Side-chain changes in a minibinder designed against HisH

The starting design was a 77-residue minibinder modelled with its third and fourth helices lying against HisH, a subunit of imidazole glycerol phosphate synthase. All structures and outcomes described here came from computation, and none was measured in the laboratory.

Target sequence: MTRIALLDYGMGNLHSAAKALEHVGATVDVTNEPKLVAQADKIVFPGVGAMRDCMQGMHEAGIDEVVRHAAFNKPVLAICVGMQALMQRSEENGGVDALGIFEGSVKRFPDVDGLKVPHMGWNQVHQADPSHPMWKDIEQDARFYFVHSFYVEPKNSGIVAATCDYGLEFCTAIHQENLFATQFHPEKSHTAGLQLLKNFVEWKI

Starting binder sequence: GLRAEFQQAIGDLAPRVQAILLKKFDKLLEAKAAGNDEAMVYYIYIIFELKDDLDIGITDEQYERIMKQLDAVVEIN

Here is the predicted structure of the unmutated complex.
Amino acid sequence: MTRIALLDYGMGNLHSAAKALEHVGATVDVTNEPKLVAQADKIVFPGVGAMRDCMQGMHEAGIDEVVRHAAFNKPVLAICVGMQALMQRSEENGGVDALGIFEGSVKRFPDVDGLKVPHMGWNQVHQADPSHPMWKDIEQDARFYFVHSFYVEPKNSGIVAATCDYGLEFCTAIHQENLFATQFHPEKSHTAGLQLLKNFVEWKI
Amino acid sequence: GLRAEFQQAIGDLAPRVQAILLKKFDKLLEAKAAGNDEAMVYYIYIIFELKDDLDIGITDEQYERIMKQLDAVVEIN
Repeated sequence: MTRIALLDYGMGNLHSAAKALEHVGATVDVTNEPKLVAQADKIVFPGVGAMRDCMQGMHEAGIDEVVRHAAFNKPVLAICVGMQALMQRSEENGGVDALGIFEGSVKRFPDVDGLKVPHMGWNQVHQADPSHPMWKDIEQDARFYFVHSFYVEPKNSGIVAATCDYGLEFCTAIHQENLFATQFHPEKSHTAGLQLLKNFVEWKI
Repeated sequence: GLRAEFQQAIGDLAPRVQAILLKKFDKLLEAKAAGNDEAMVYYIYIIFELKDDLDIGITDEQYERIMKQLDAVVEIN
């Protein structure tokens, strides 16, 4: 049975993510201890709350180095702020330096008429490469749940795994080798979300 | 206002659940007044997570009413 480390930074209740991963067949350790993270078969890197607090907590625990290593050495699924943290810098709070695993930035949705910020609710996810194992048995333009005010803008378009329209077309998933990251919350996205998590648990890389 | 409408929307829930939701909703309103995007997202997510919390026992219909009130907090610019 796949052993997954689900990273906990104290920013909320990760119960839904842990429960969803267990439901699709994983053994889940909710932890921020670097040794346990390093020993896991796969990593789920979630995040909710402020990027600055997430980055501070990772640095103080030494977990940032563990995540940077894992991103190239074992399967990683990053979710929401976890995806954003993979970039170089976020506009959040006037600017927050992130992990810098991929070139690019994190930007706020514009204040334009008719556009609610945060982006909250169900929206369609357009897969860039439907043949990727993470999209197995997931329909093109399937709906996933979003709640975010900031979005990822990678410099290299080659890592874009999916896009979404919300006032503009934005990158909602990225992938490279053993890493897959989503802005949306698969743990809150019903059937399509559970299928994505199952695909991650079963992903052979 | 927004608080009174939210309180009315959750009025059929157990008093313990109402207290929990009102506390989180008050934090959401504080975040909105401060222009704190990440805190707004956090409290929206936490309220949304309550459906999966077995100790609270919110039905799908009650949950939908709650989500409609959260949408009302997110104003159109």

The binder's helix 3 supplied most of the interface. Its V41, I44, Y45 and F48 covered a largely nonpolar surface that included target P118, M120, Y145 and V147, while its D37 and D52 formed flanking salt bridges with target R108 and K188. Each variant was built on the baseline, the best design up to that point, and compared with it.

The first variant, N77Q, lengthened the binder's last residue, which only grazed target D113 and V117. Once this change was made, the binder was predicted to grip about as tightly as the starting design, which remained the baseline. The glutamine found no lasting contact, suggesting that this terminal side chain contributed little.

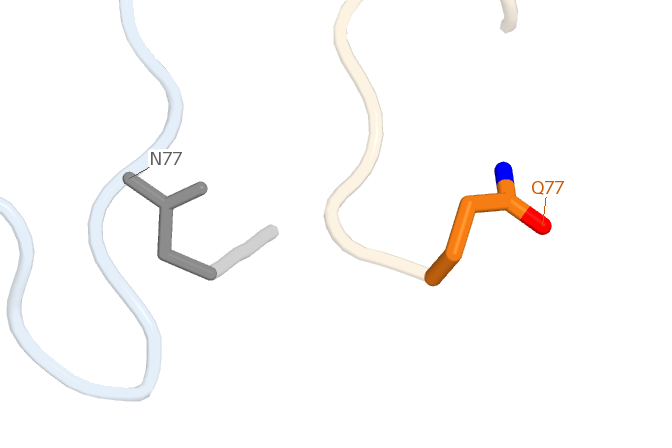
N77Q is shown with the old side chain in gray and the new in orange; target residues, blue in close-ups, are too distant to appear here. Here and below, any dashes link polar atoms that lie close in one sampled model; the text counts only contacts that most of the models share.

E38Y and V41Q were combined in helix 3, where E38 touched target A50 and E92, and V41 sat against target P118, V147 and H148. Under these changes, the predicted interface became weaker, and both were dropped. The binder could not be placed reliably. A polar amide may have suited the valine's largely nonpolar site poorly, or the tyrosine may have been too bulky.

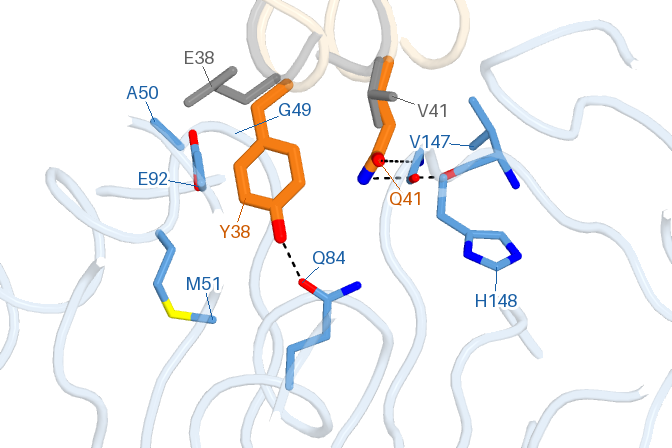
E38Y and V41Q are shown with target A50, E92, V147, H148 and their neighbours.

I76S replaced a residue in the binder's tail that rested against target G114 and K116. Predicted binding stayed where it was, and the isoleucine was retained. The serine had no stable partner, so nonpolar contact at this edge appeared dispensable.

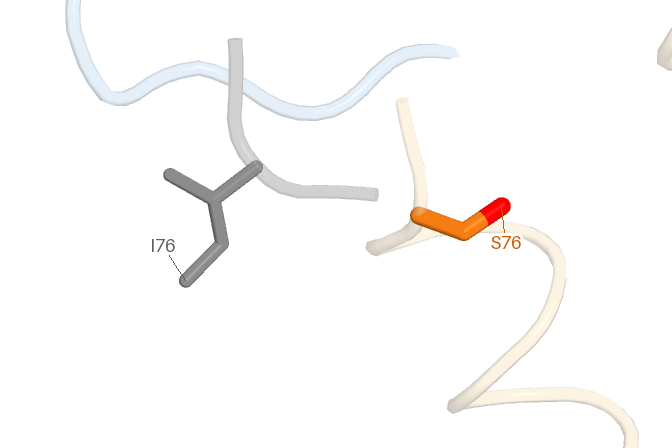
I76S is shown with the old binder laid onto the new pose.

D52E lengthened a helix 3 side chain that hydrogen-bonded to target S16 and paired with target K188. The change seemed to leave predicted affinity intact and was not adopted. The glutamate merely brushed target H15, S16 and K19. The lost polar bonds may have been worth little, as is common where water competes for them.

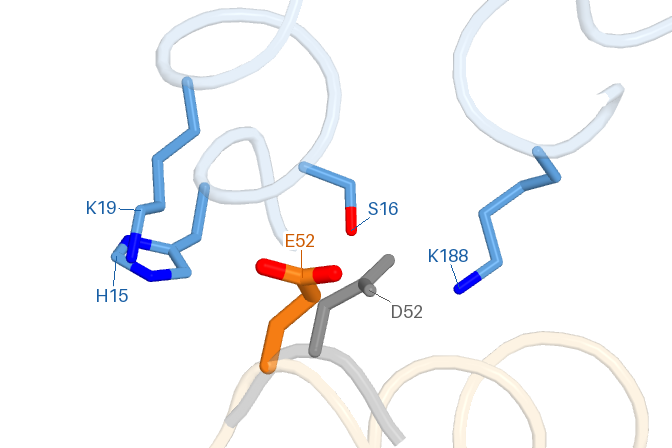
D52E is shown with target H15, S16, K19 and K188.

D71H, in helix 4, replaced an aspartate that formed a salt bridge with target K116. With histidine in place, the binder was predicted to grip far more tightly, and this variant became the baseline. The ring lay against target M120 and hydrogen-bonded to target Y145. Binder M40 reached target P118, and binder V74 took over from L70 against target M120. Histidine probably suited this site because it offers both a flat packing surface and a polar nitrogen.

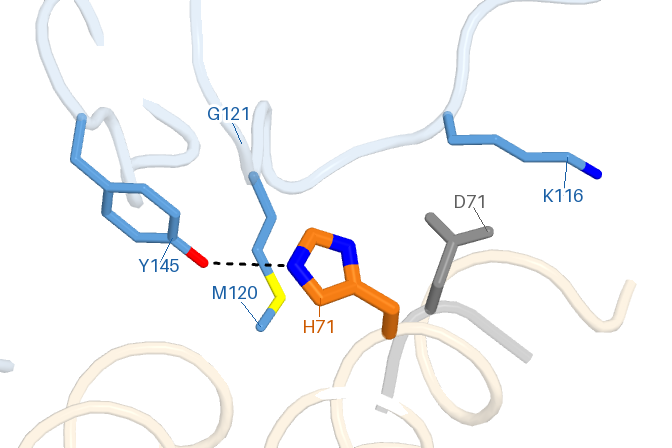
D71H is shown with target K116, M120, G121 and Y145.

I44R put arginine in the middle of helix 3, where isoleucine touched target M120 and V147. Under this change, the computed interface became far weaker, and the variant was discarded. No dependable binding arrangement emerged. The likely cause was the cost of burying a long, charged side chain against nonpolar residues.

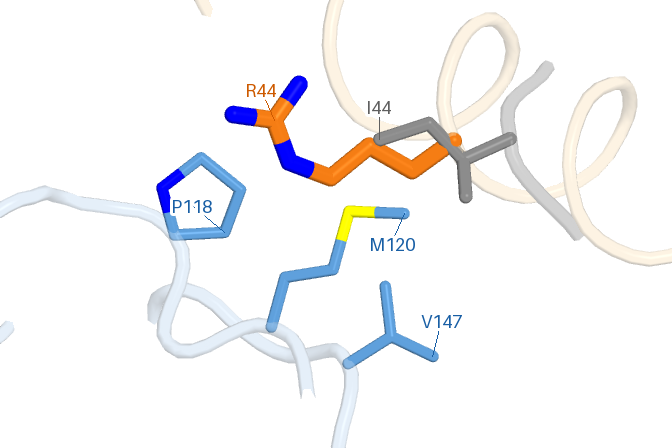
I44R is shown with target P118, M120 and V147.

E38F and Y42T came together in helix 3. Binder E38 contacted target A50, E92 and F150, and binder Y42 covered target V48 and G49. When it came to this pair, predicted binding got worse, and neither change was kept. The phenylalanine retained the glutamate's neighbours and added target G49, which the threonine scarcely reached. Binder D52 also lost its salt bridge to target K188. The contacts did not reveal which change was responsible.

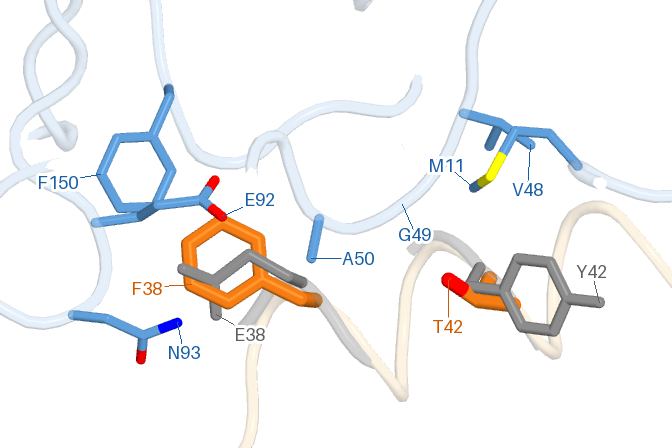
E38F and Y42T are shown with target V48, G49, A50, E92, F150 and nearby residues.

V74D and E75D altered the end of helix 4, where V74 lay against target P118 and M120, and E75 made a backbone hydrogen bond with target K116. The pair seemed to diminish predicted affinity sharply and was set aside. The binder's position became uncertain. A carboxylate facing proline and methionine was a plausible cause, although V74D was not tested alone.

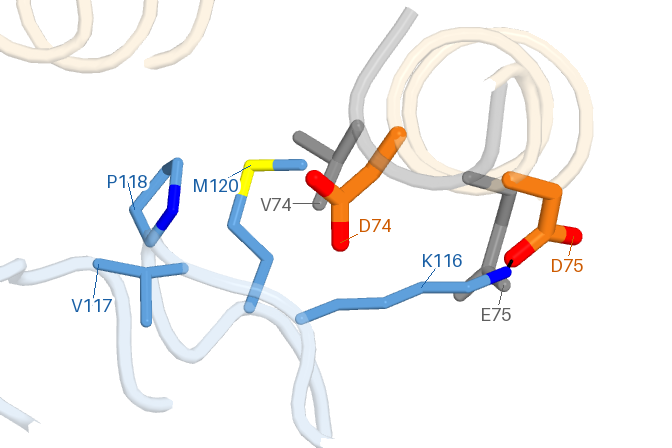
V74D and E75D are shown with target K116, V117, P118 and M120.

L54D changed a leucine in the loop after helix 3 that had no persistent contact with the target. Once it was made, the binder was expected to hold the target more tightly, and the change joined D71H in the baseline. The aspartate formed a salt bridge with target K19, while binder D52 traded its own bridge to that lysine for a backbone hydrogen bond. Binder D53 also met target H15. The added charge apparently drew the loop into the interface.

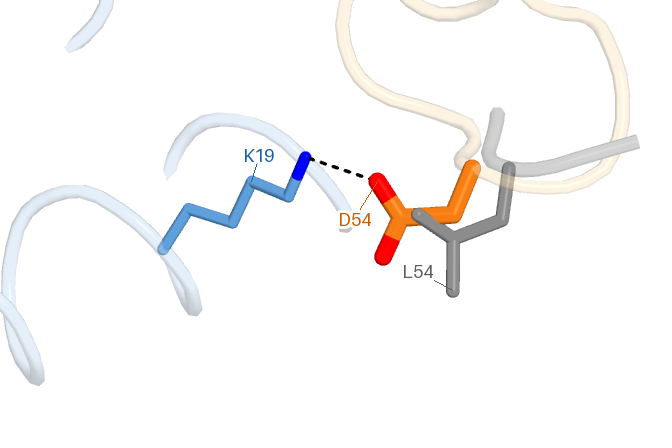
L54D is shown with target K19.

Y45M removed a helix 3 ring that touched target V48 and H185 and hydrogen-bonded to target E187. The modelled interface became neither stronger nor weaker, so tyrosine stayed. Methionine lost the hydrogen bond but kept the packing and added target V147, which may have compensated.

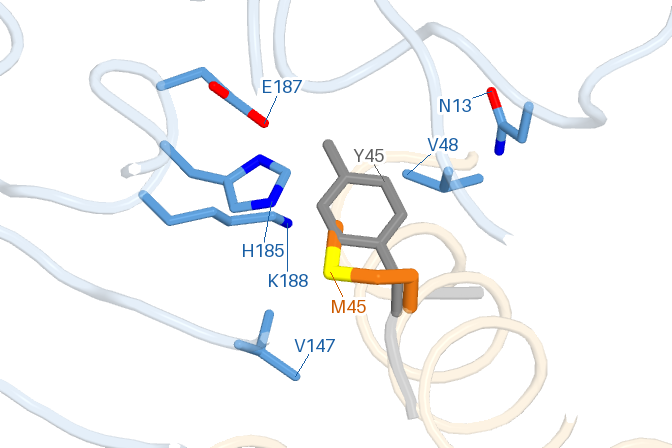
Y45M is shown with target residues including V48, V147, H185 and E187.

D52E was then tried on the updated baseline, where binder D52 contacted target H15, S16, K19 and K188. Predicted binding again stayed level, and the aspartate was kept. The glutamate formed its salt bridge with target K19, while binder E49 picked up target K188. The charges appeared to exchange partners without net benefit.

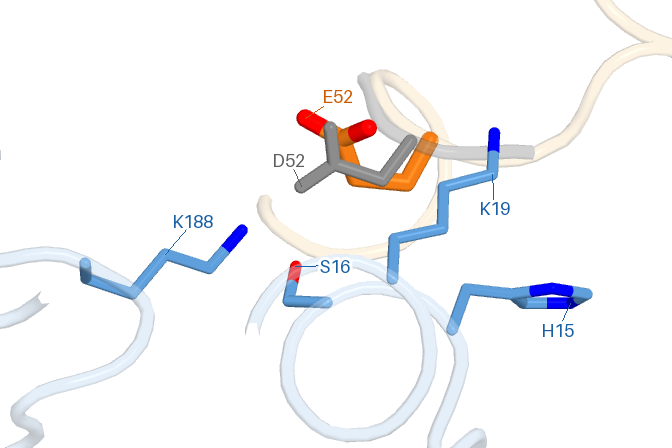
D52E is shown among target H15, S16, K19 and K188.

E38S and F48M were paired in helix 3. Binder E38 lay by target A50 and F150 and close to the like charge of target E92, while binder F48 touched target M120, Y145 and V147. Together the changes seemed to enhance predicted affinity, and both entered the baseline. The serine hydrogen-bonded to target E92, and the methionine settled against target Y145 and K188, preserving a backbone hydrogen bond to the latter. Binder E49 regained its salt bridge with that lysine. Relief of charge repulsion, a more adaptable side chain at position 48, or both could explain the gain.

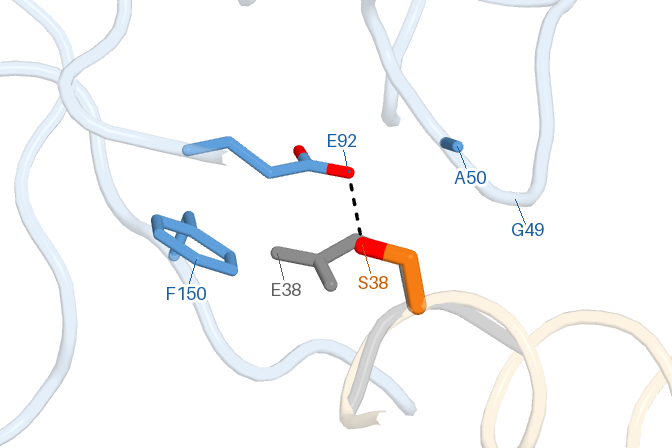
E38S is shown with target G49, A50, E92 and F150.

E75Q neutralised the helix 4 residue that made a backbone hydrogen bond with target K116. With this change, the predicted grip was about as tight as that of the baseline, which was retained. The bond persisted, presumably because it did not depend on the side chain's charge.

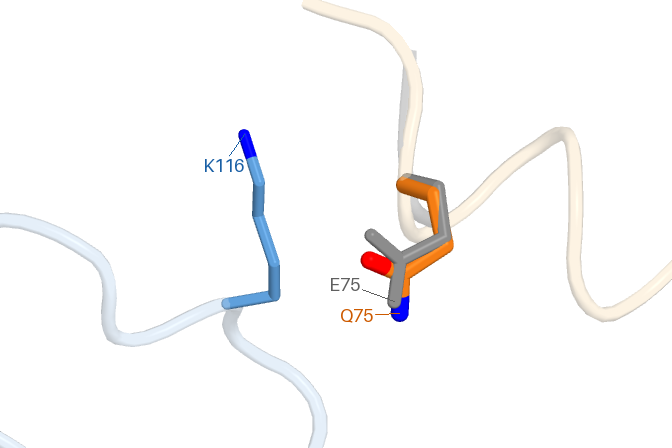
E75Q is shown with target K116.

I44N placed a small polar side chain where the binder's isoleucine met target M120 and V147. Under I44N, the predicted interface became much weaker, and the change was rejected. The asparagine touched target P118 and M120, the whole binder shifted, and binder D37 lost its salt bridge with target R108. Taken with I44R, this suggested that the site needed a nonpolar side chain, since even an uncharged amide fared badly.

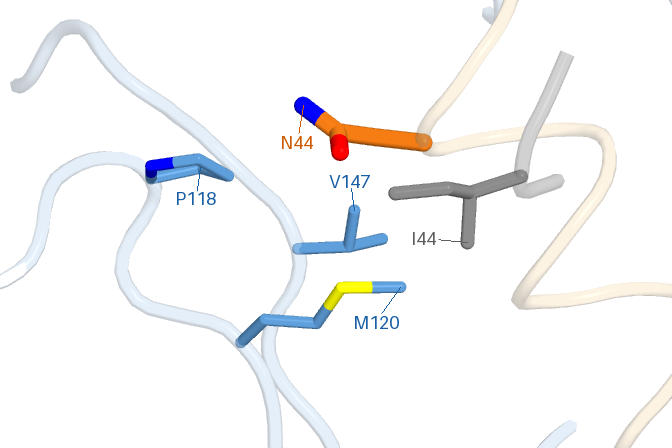
I44N is shown with target P118, M120 and V147.

Y45F and E75L respectively removed the binder hydroxyl that bonded to target E187 and replaced the glutamate beside target K116. For this pair, computed binding stayed where it was, and neither was carried forward. The phenylalanine kept the ring's contacts with target V48, H185 and K188, and the leucine kept the backbone bond to target K116, although binder M48 lost its own to target K188. The hydroxyl therefore looked unnecessary.

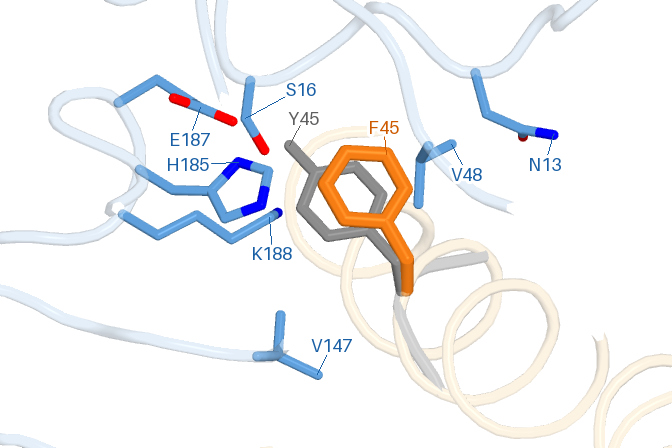
Y45F is shown with target V48, H185, E187, K188 and their neighbours.

Y45M was next combined with E49D in helix 3. Binder Y45 contacted target V48, H185, E187 and K188, while binder E49 hydrogen-bonded to target H15 and S16 and paired with target K188. The changes appeared to leave modelled affinity intact, and the baseline stood. Methionine again lay against target V48, V147 and H185. The shorter aspartate gave up the salt bridge but added a hydrogen bond to the backbone of target L14, possibly an even trade.

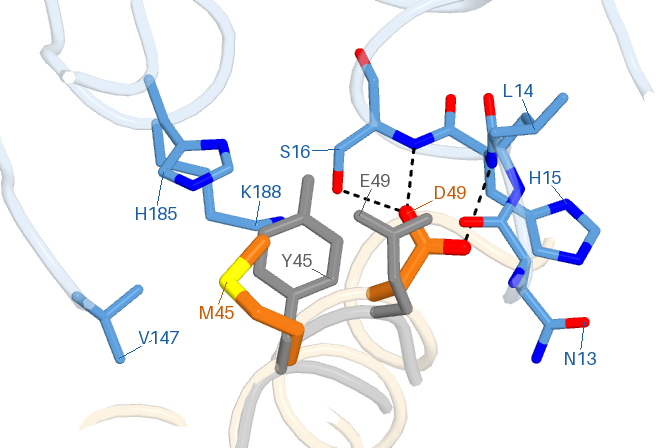
E49D and Y45M are shown with target residues including L14, H15, S16, V147 and H185.

Y42K replaced a helix 3 tyrosine that rested on target M11, V48 and G49. Once lysine was introduced, the binder was predicted to hold about as firmly as before, and the change was not kept. The lysine only skimmed target G49, while binder S38 gained contact with that glycine. The tyrosine's packing thus seemed inessential, at least with serine at position 38.

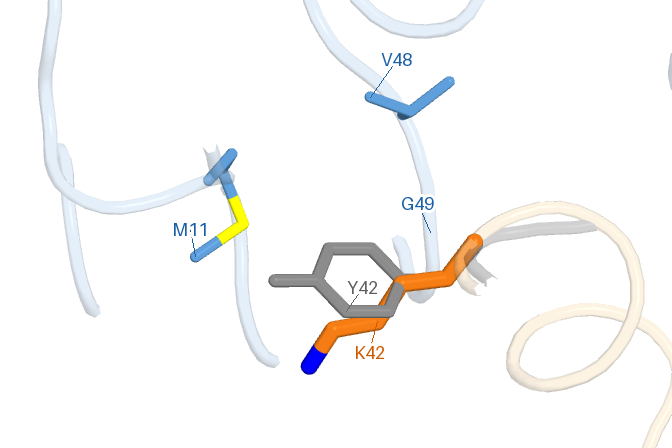
Y42K is shown with target M11, V48 and G49.

The best design overall carried E38S, F48M, L54D and D71H. Its interface was modelled with confidence, and it was predicted to bind far better than the starting design.

Final binder sequence: GLRAEFQQAIGDLAPRVQAILLKKFDKLLEAKAAGNDSAMVYYIYIIMELKDDDDIGITDEQYERIMKQLHAVVEIN

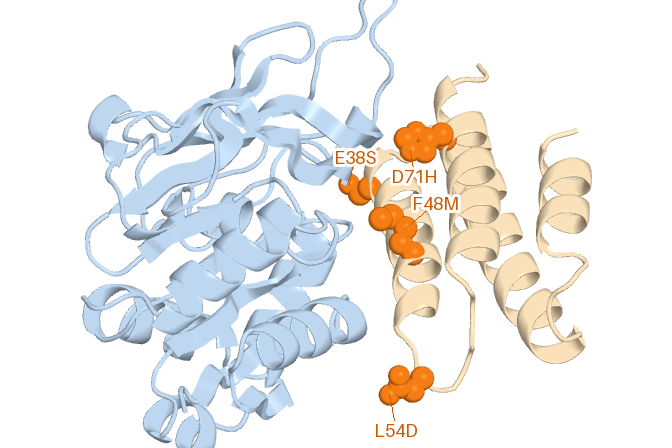
The final complex is shown with the target in pale blue, the binder in pale orange and the side chains that differ from the start as orange spheres.

Overall, the predictions favored a binder with a nonpolar core, formed by its V41, I44 and V74, against target P118, M120 and V147. Beside that core, histidine at binder position 71, touching target M120 and hydrogen-bonding to target Y145, gave the largest gain. Around the edge, the best design set acidic residues opposite basic ones: binder D37 with target R108, binder E49 with target K188, and binder D54 with target K19. Serine at binder position 38, facing target E92, and methionine at 48, against target Y145 and K188, were favored as a pair.

Binder position 45 accepted tyrosine, phenylalanine or methionine, suggesting a need for nonpolar bulk more than for a hydrogen bond. Positions 49 and 52 tolerated either acid, and positions 75 to 77 accepted the uncharged replacements tried. The predictions argued most clearly against a polar or charged side chain at binder position 44. With less certainty, because those changes came in pairs, they also argued against polarity at 41, a negative charge at 74 and a large aromatic ring at 38.